The target was the excreted virulence factor EspC (Type VII ESX diderm) from Kribbella: MTEASQPTGDLDVEAVIQELTEIGKAGKYLDGGPGEARARELGGQLDTHGGVQGMRAALAQVASRLPDPGAARELEYAWDGIGSWLG

The starting binder was this nanobody, numbered sequentially along its chain: EVQLLESGGGEVQPGGSLRLSCAASGFTFSGYPMSWYRQAPGKQREWVSTISPGGRTSYAESVKGRFTISRDNAKNTLYLQMSSLRAEDTAVYYCATREGVAGFLEDPDAMDYWGQGTLVTVKP

The predicted pose of the binder on its target:
Amino acid sequence: MTEASQPTGDLDVEAVIQELTEIGKAGKYLDGGPGEARARELGGQLDTHGGVQGMRAALAQVASRLPDPGAARELEYAWDGIGSWLG
Amino acid sequence: EVQLLESGGGEVQPGGSLRLSCAASGFTFSGYPMSWYRQAPGKQREWVSTISPGGRTSYAESVKGRFTISRDNAKNTLYLQMSSLRAEDTAVYYCATREGVAGFLEDPDAMDYWGQGTLVTVKP
Repeated sequence: MTEASQPTGDLDVEAVIQELTEIGKAGKYLDGGPGEARARELGGQLDTHGGVQGMRAALAQVASRLPDPGAARELEYAWDGIGSWLG
Repeated sequence: EVQLLESGGGEVQPGGSLRLSCAASGFTFSGYPMSWYRQAPGKQREWVSTISPGGRTSYAESVKGRFTISRDNAKNTLYLQMSSLRAEDTAVYYCATREGVAGFLEDPDAMDYWGQGTLVTVKP
């Protein structure tokens, strides 16, 4: 358990959304490497925090900030297999 | 132009089986989660099943264990194998997807693209 930065345990959902947005603007959601791995880790954090409902809400926010819908589709795909996520 | 075209409906006795197909075109099918819906006379469209791009599945409780959703990404085709059919399964069956990523796959109001439907009639 890491608590050095967040001793209360609450997830900073806006920070997660912003970081996902930056990965998406860089085109890295499905890079087969660190971008994809991080996008999946953040999806897992959202799942732990708010389940599939939290993931869907976050994805909608990320999609609204991305320049094209193809990037959001890639994030949707990157999260396949996390919790009960089907898209 | 996105097109979804269902086929495979027909009349069947209770306990029978049917396999529905949905031919997709006009989009990169392999990247989209896909859903089946149905609508019985006088009722709202009802979610039946969803399959993710990677093949993970979910089912409405009323069909679990009797229906199997699958996809063939090489053929751009979605399937619904229906078994142990009952009179209450009588409906027009639709395949559907969202253009974007917002909204629930189980919410018909979130779907942007629909097929014209195929009628399944299970005789009483």

All structures and binding outcomes here were predicted by computer, and none was measured.

The first mutant changed the binder's Gly54 to Asn in CDR2 and Phe104 to Met in CDR3, and was expected to bind more tightly than the start. Gly54 had offered a backbone hydrogen bond to target Asp80, whereas Asn54 lay against both Tyr77 and Asp80 and hydrogen-bonded to them. The flexible Met104 kept the phenylalanine's contacts with target Gln53 and Arg56 and also reached Val52, while binder Pro33 gained contact with target Gly87. Either change could have supplied the benefit, and both were carried forward in the current lead.

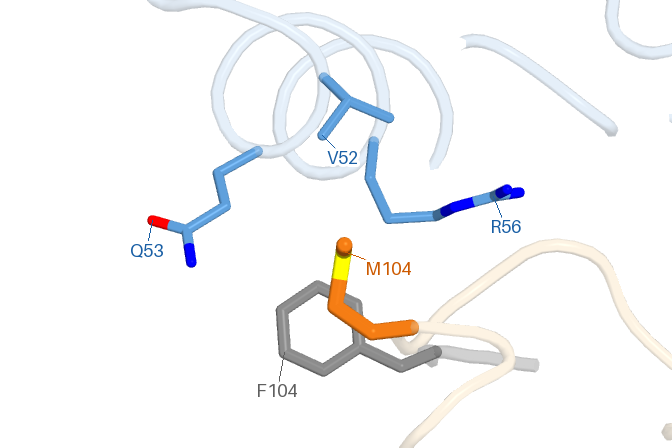
Phe104 to Met beside target Val52, Gln53 and Arg56, with the old side chain gray, the new one orange and target residues blue. Here and below, any dashes link polar atoms that lie close in one sampled model; only those that persist from model to model count as bonds in the text.

For Tyr32 to Trp in CDR1 with Ser52 to Thr in CDR2, the model predicted severely impaired binding. In the current lead, Tyr32 rested on target Arg73, and Ser52 hydrogen-bonded to target Asp80 while touching Leu86. The mutant could not be placed reliably on the target, so crowding by the larger side chains remained only a possibility. Neither change was kept.

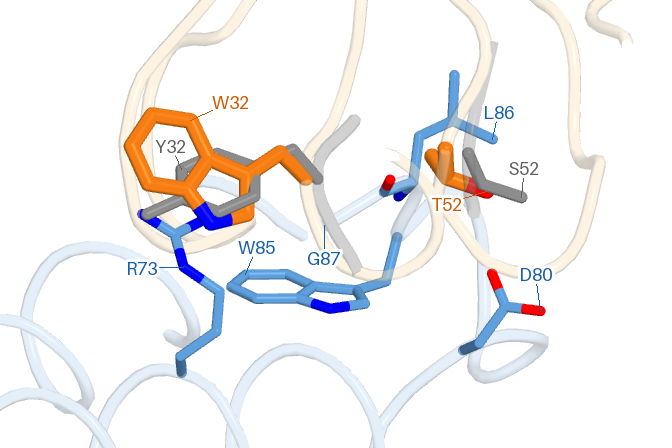
Ser52 to Thr and Tyr32 to Trp, laid onto the earlier design's pose, with target Arg73, Asp80 and Leu86.

The binder carrying Tyr32 to Glu and Arg56 to His fell far short of the current lead in predicted binding and was set aside. It gave up the aromatic ring on target Arg73 and the CDR2 salt bridge from binder Arg56 to target Asp80. No dependable structure emerged to show what the replacements did.

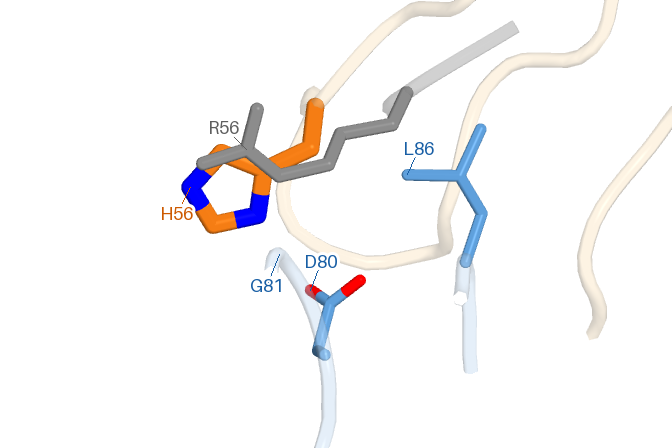
Binder Arg56 to His, with target Asp80, Gly81 and Leu86.

Binder Arg56 to His, paired this time with Gly100 to Asn in CDR3, was predicted to come out ahead of the current lead. His56 replaced the salt bridge to target Asp80 with a hydrogen bond and close packing, and still touched Gly81. Asn100 only grazed target Arg73, where the glycine backbone had made a hydrogen bond. Hydrogen bonds from binder Asn54 to target Tyr77 and from the binder's Gly103 backbone to the target's own Arg56 also disappeared, so the contacts did not readily explain the gain. Both changes entered the current lead. Since histidine was tolerated here, Glu32 became the likelier cause of the preceding loss.

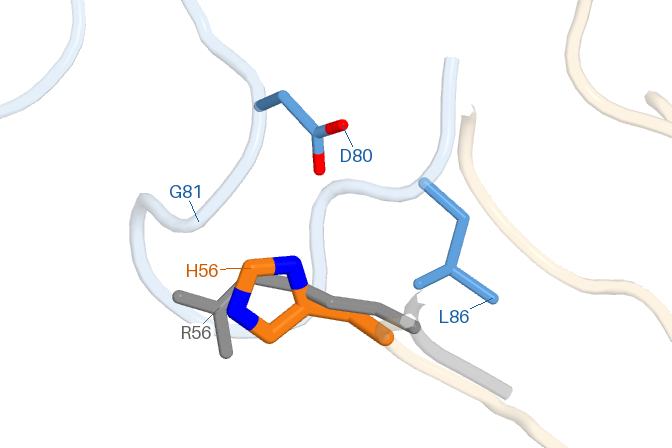
Binder Arg56 to His beside target Asp80, Gly81 and Leu86.

Relative to the current lead, His56 to Asn with Leu105 to Phe made a poorer binder in the model, and both were dropped. Asn56 preserved the hydrogen bond to target Asp80 but lost Gly81. In CDR3, Leu105 had covered target Leu86 and Gly87, while the flatter phenylalanine met only Leu86. Binder Tyr32 also left target Arg73, and binder Val101 lost a backbone hydrogen bond to target Arg56, suggesting a generally looser fit.

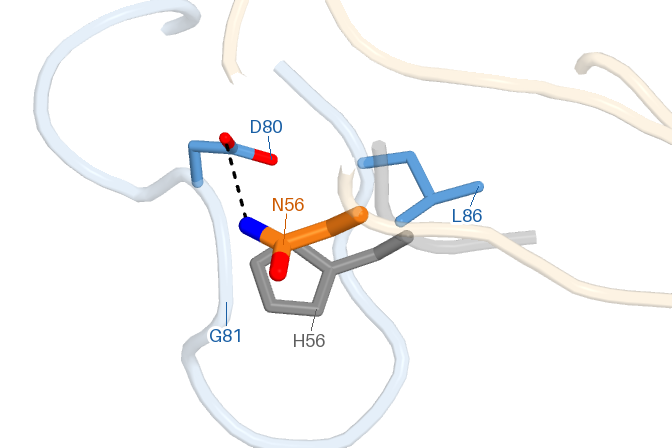
Binder His56 to Asn, with target Asp80, Gly81 and Leu86.

Tyr32 to Phe, together with Gly103 to His in CDR3, greatly impaired computed binding and was not retained. Phe32 still leaned on target Arg73, and His103 made a backbone hydrogen bond to target Arg56, which the glycine had hardly reached. However, binder Val101 lost its own backbone bond to that arginine and its contact with target Arg73. A new bond may therefore have come at the expense of a neighbour's seating, although the missing tyrosine hydroxyl could also have mattered.

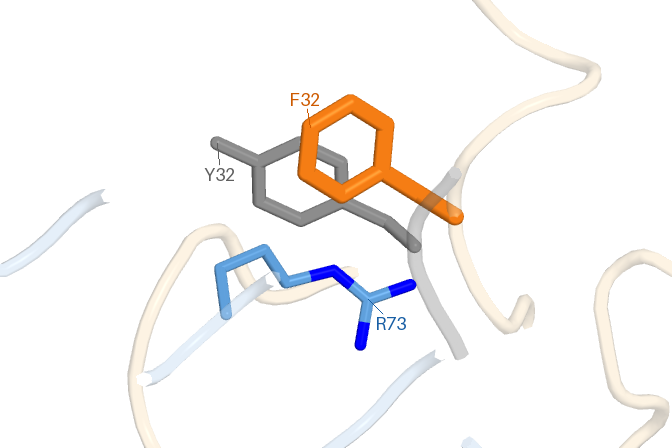
Tyr32 to Phe, with target Arg73.

The Asn54 to Lys mutant was expected to bind much more tightly than the current lead, and it took that place. Lysine gave up the side-chain hydrogen bond to target Asp80, kept the backbone bond and packing there, and added contact with target Tyr77. As the only change, it earned the credit. Its long hydrocarbon stem plausibly suited the aromatic ring, and its charge the nearby aspartate, enough to outweigh the closeness of positively charged target Arg40 and the loss of binder His56's packing against Asp80.

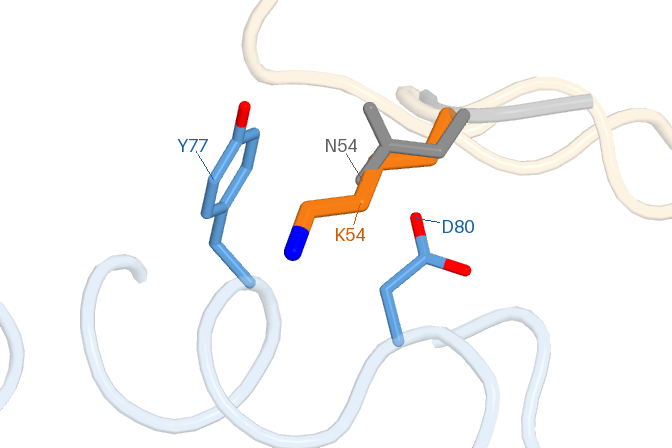
Asn54 to Lys, with target Tyr77 and Asp80.

The prediction for Pro33 to Asn in CDR1 was sharply impaired binding, so proline stayed. Its ring had sat against target Glu76, whereas asparagine hydrogen-bonded to the backbone of target Leu86. Proline also restricts a loop's shape, and the new polar bond apparently could not repay the loss of that rigidity or packing.

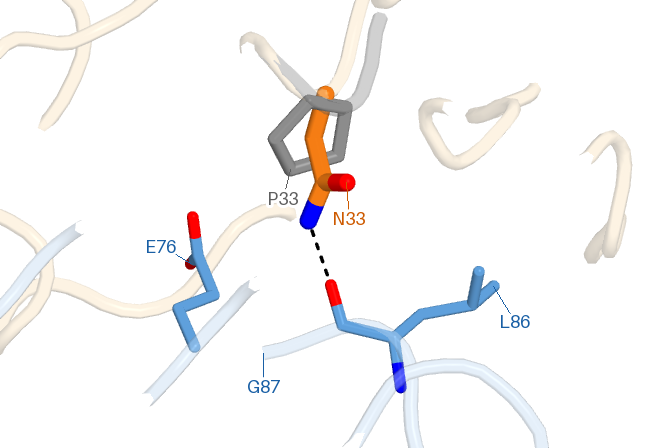
Pro33 to Asn, with target Glu76, Leu86 and Gly87.

Carrying Lys54 to His, the binder underperformed the current lead by a wide predicted margin, and lysine was retained. Histidine kept the packing on target Tyr77 and Asp80, added hydrogen bonds to both, and avoided the like charge near target Arg40. These contacts did not explain the result. One possibility was that a short, mostly neutral ring could not replace lysine's flexibility and charge.

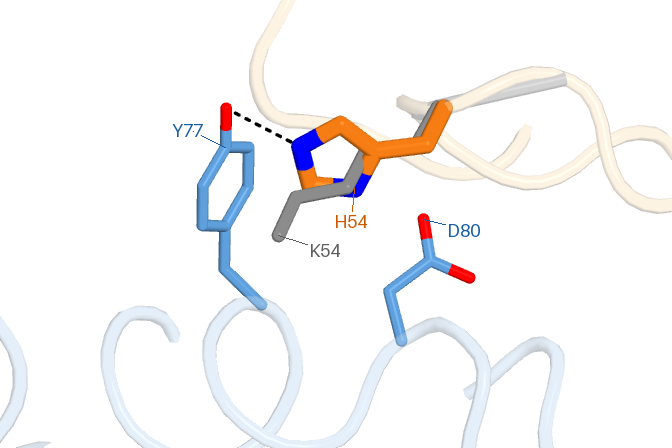
Lys54 to His, with target Tyr77 and Asp80.

Lys54 to Arg with Gly103 to Lys was forecast to finish behind the current lead and was not adopted. Arg54 reproduced the lysine's contacts, including its closeness to target Arg40, and added a hydrogen bond to the backbone of target Tyr77. Lys103, like the glycine, only brushed target Arg56. The bulkier arginine head or reduced CDR3 flexibility might have been responsible, but the contacts gave no clear answer.

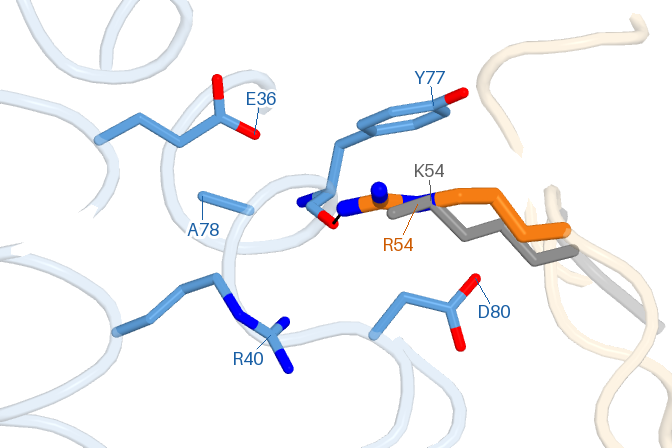
Lys54 to Arg, with target residues including Arg40, Tyr77 and Asp80.

Gly31 to Arg in CDR1 with Lys54 to Gly gave a binder modelled as roughly equivalent to the current lead, which stayed in place. Gly54 retained only the backbone hydrogen bond to target Asp80. Meanwhile Arg31 settled against target Tyr77, which Gly31 had scarcely touched. A long, positive side chain arriving from another loop may have compensated for the lysine, though neither change was examined alone.

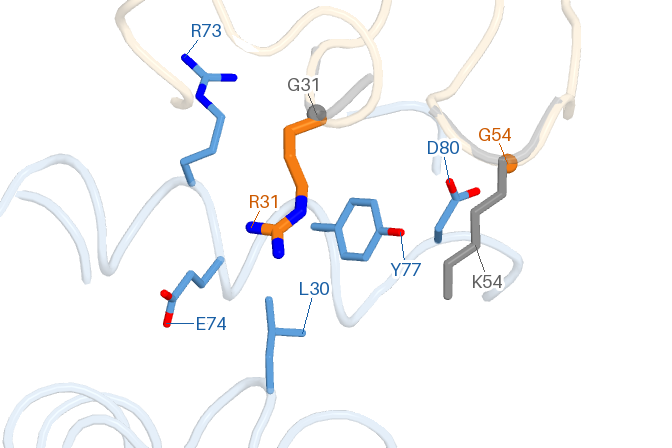
Gly31 to Arg and Lys54 to Gly, with target residues including Arg73, Glu74, Tyr77 and Asp80.

Pro33 to Tyr with Val101 to Tyr drastically weakened predicted binding, and both were discarded. Pro33 had touched target Glu76, and Val101 in CDR3 had nestled among the target's helical residues Leu59, Ala72, Arg73 and Glu76. The mutant had no trustworthy binding arrangement. A site fitted by valine could well have been too small for tyrosine, but replacing Pro33 had already been costly by itself.

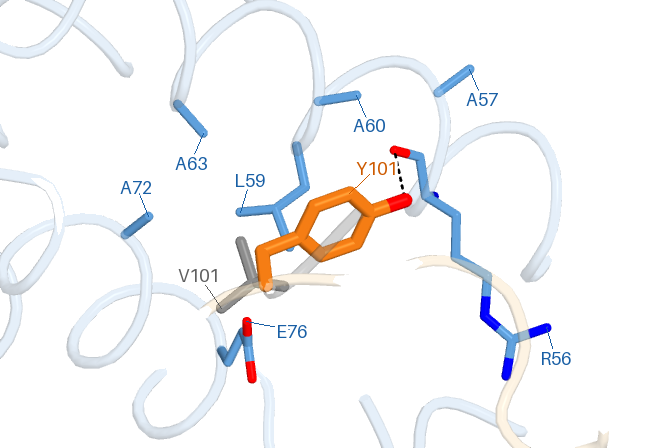
Val101 to Tyr, with target residues including Leu59, Ala60, Ala72 and Glu76.

The mutant with Tyr32 to Arg and Met104 to Ile was expected to bind more weakly than the current lead and went no further. Arg32 put a positive charge beside target Arg73 in place of an aromatic contact, and the branched Ile104 largely lost methionine's contact with target Arg56. Binder Glu106 gained a salt bridge to that same Arg56, and binder Arg98 was no longer close to the like charge of target Arg73, but these shifts were apparently insufficient.

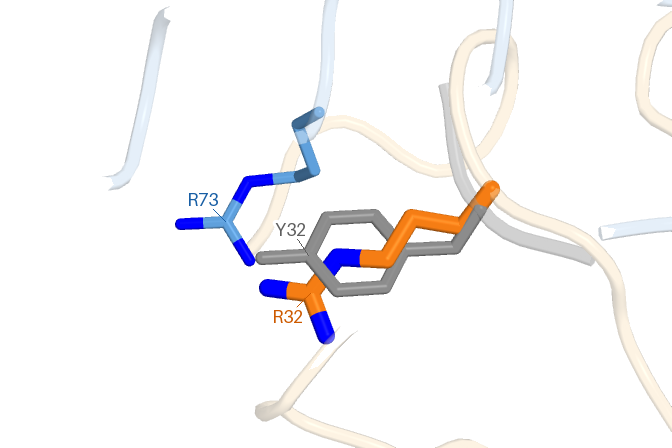
Tyr32 to Arg, with target Arg73.

For Thr50 to Ile and Ser58 to Phe, both in CDR2, the model returned much poorer binding, leaving the current lead unchanged. Phe58 lay against target Ser84 and Leu86, where serine had made little contact. Yet Ile50 nearly lost the threonine's contact with Leu86, and binder Leu105 parted from target Gly87. Extra hydrophobic bulk seemed to disturb the existing fit around this target loop.

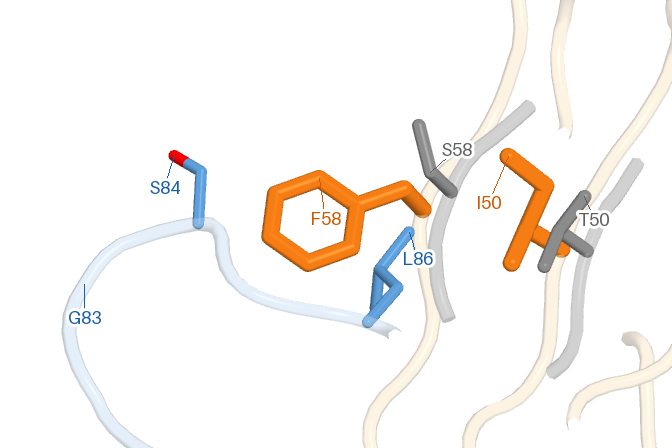
Ser58 to Phe and Thr50 to Ile, with target Gly83, Ser84 and Leu86.

The binder bearing Ser58 to Ile and Glu99 to Trp trailed far behind the current lead in computed binding and was rejected. Ser58 had only skimmed target Leu86, but Glu99 in CDR3 had held target Arg73 through a salt bridge and a backbone hydrogen bond. Losing that charge pairing was a plausible cause, although the mutant's placement was too uncertain to confirm it.

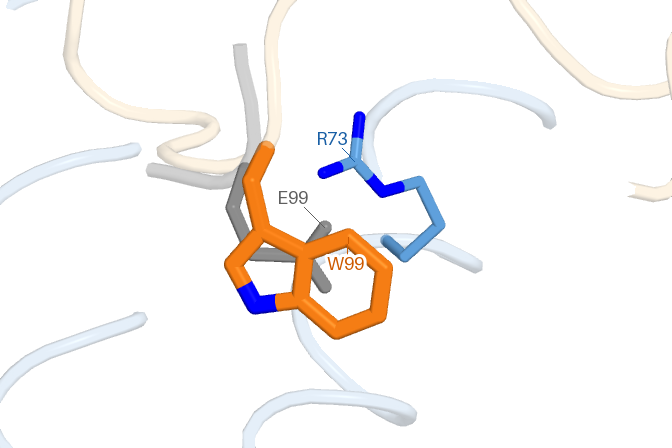
Glu99 to Trp, with target Arg73.

Ala102 to Gln in CDR3 was predicted to come out behind the current lead, so alanine remained. Both side chains touched target Ala60, leaving the loss unexplained by contacts alone. A longer, polar group may have been harder to accommodate against this nonpolar patch of helix.

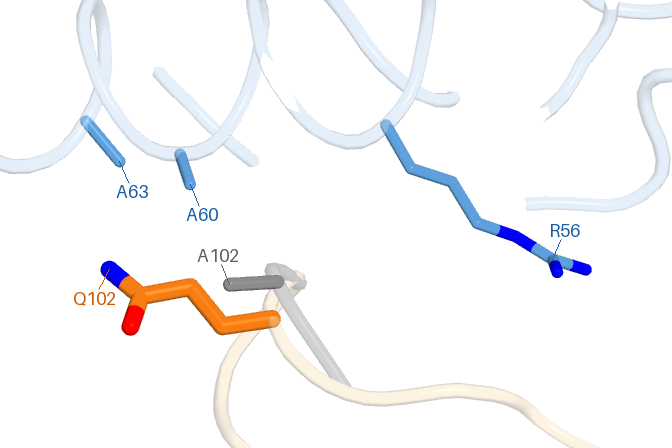
Ala102 to Gln, with target Arg56, Ala60 and Ala63.

The best design overall carried Gly54 to Lys, Arg56 to His, Gly100 to Asn and Phe104 to Met. It was predicted to bind far better than the start, with a confidently modelled interface, and had this sequence: EVQLLESGGGEVQPGGSLRLSCAASGFTFSGYPMSWYRQAPGKQREWVSTISPKGHTSYAESVKGRFTISRDNAKNTLYLQMSSLRAEDTAVYYCATRENVAGMLEDPDAMDYWGQGTLVTVKP

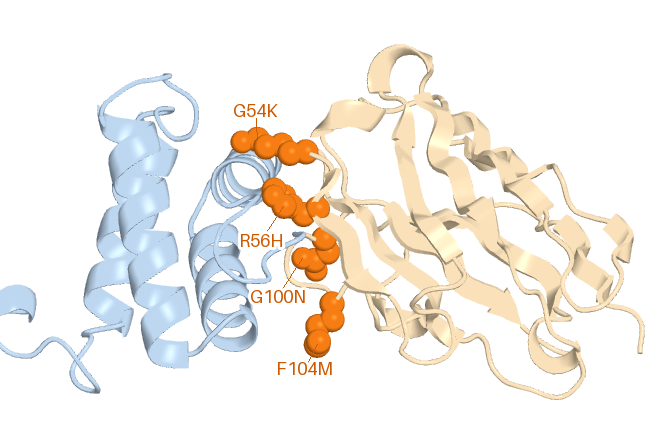
The whole final complex, with the target pale blue, the binder pale orange and side chains that differ from the start as orange spheres.

Against the target's helices, the predictions favored compact nonpolar binder residues: Val101 among target Leu59, Ala72, Arg73 and Glu76, Ala102 on target Ala60, and Pro33 on target Glu76. Around these, binder Tyr32 and Glu99 gave target Arg73 an aromatic face and an opposite charge, binder Arg98 paired with target Glu76, and the flexible Met104 lay along target Arg56.

Near target Tyr77 and Asp80, the predictions favored the long, positive Lys54, the only improvement traced to a single change, although Arg31 with Gly54 did about as well. Binder Pro53 also met Tyr77, while binder Ser52 and His56 supplied hydrogen bonds to Asp80. Modestly sized Thr50 and aliphatic Leu105 on the binder covered target Leu86.

The clearest things to avoid, each predicted from a single change, were asparagine at binder position 33, histidine or asparagine in place of Lys54, and glutamine at 102. Paired changes also argued against replacing Tyr32 or Glu99 and against adding bulk at Val101 or around target Leu86. Overall, the predictions favored preserving a close fit over collecting extra hydrogen bonds.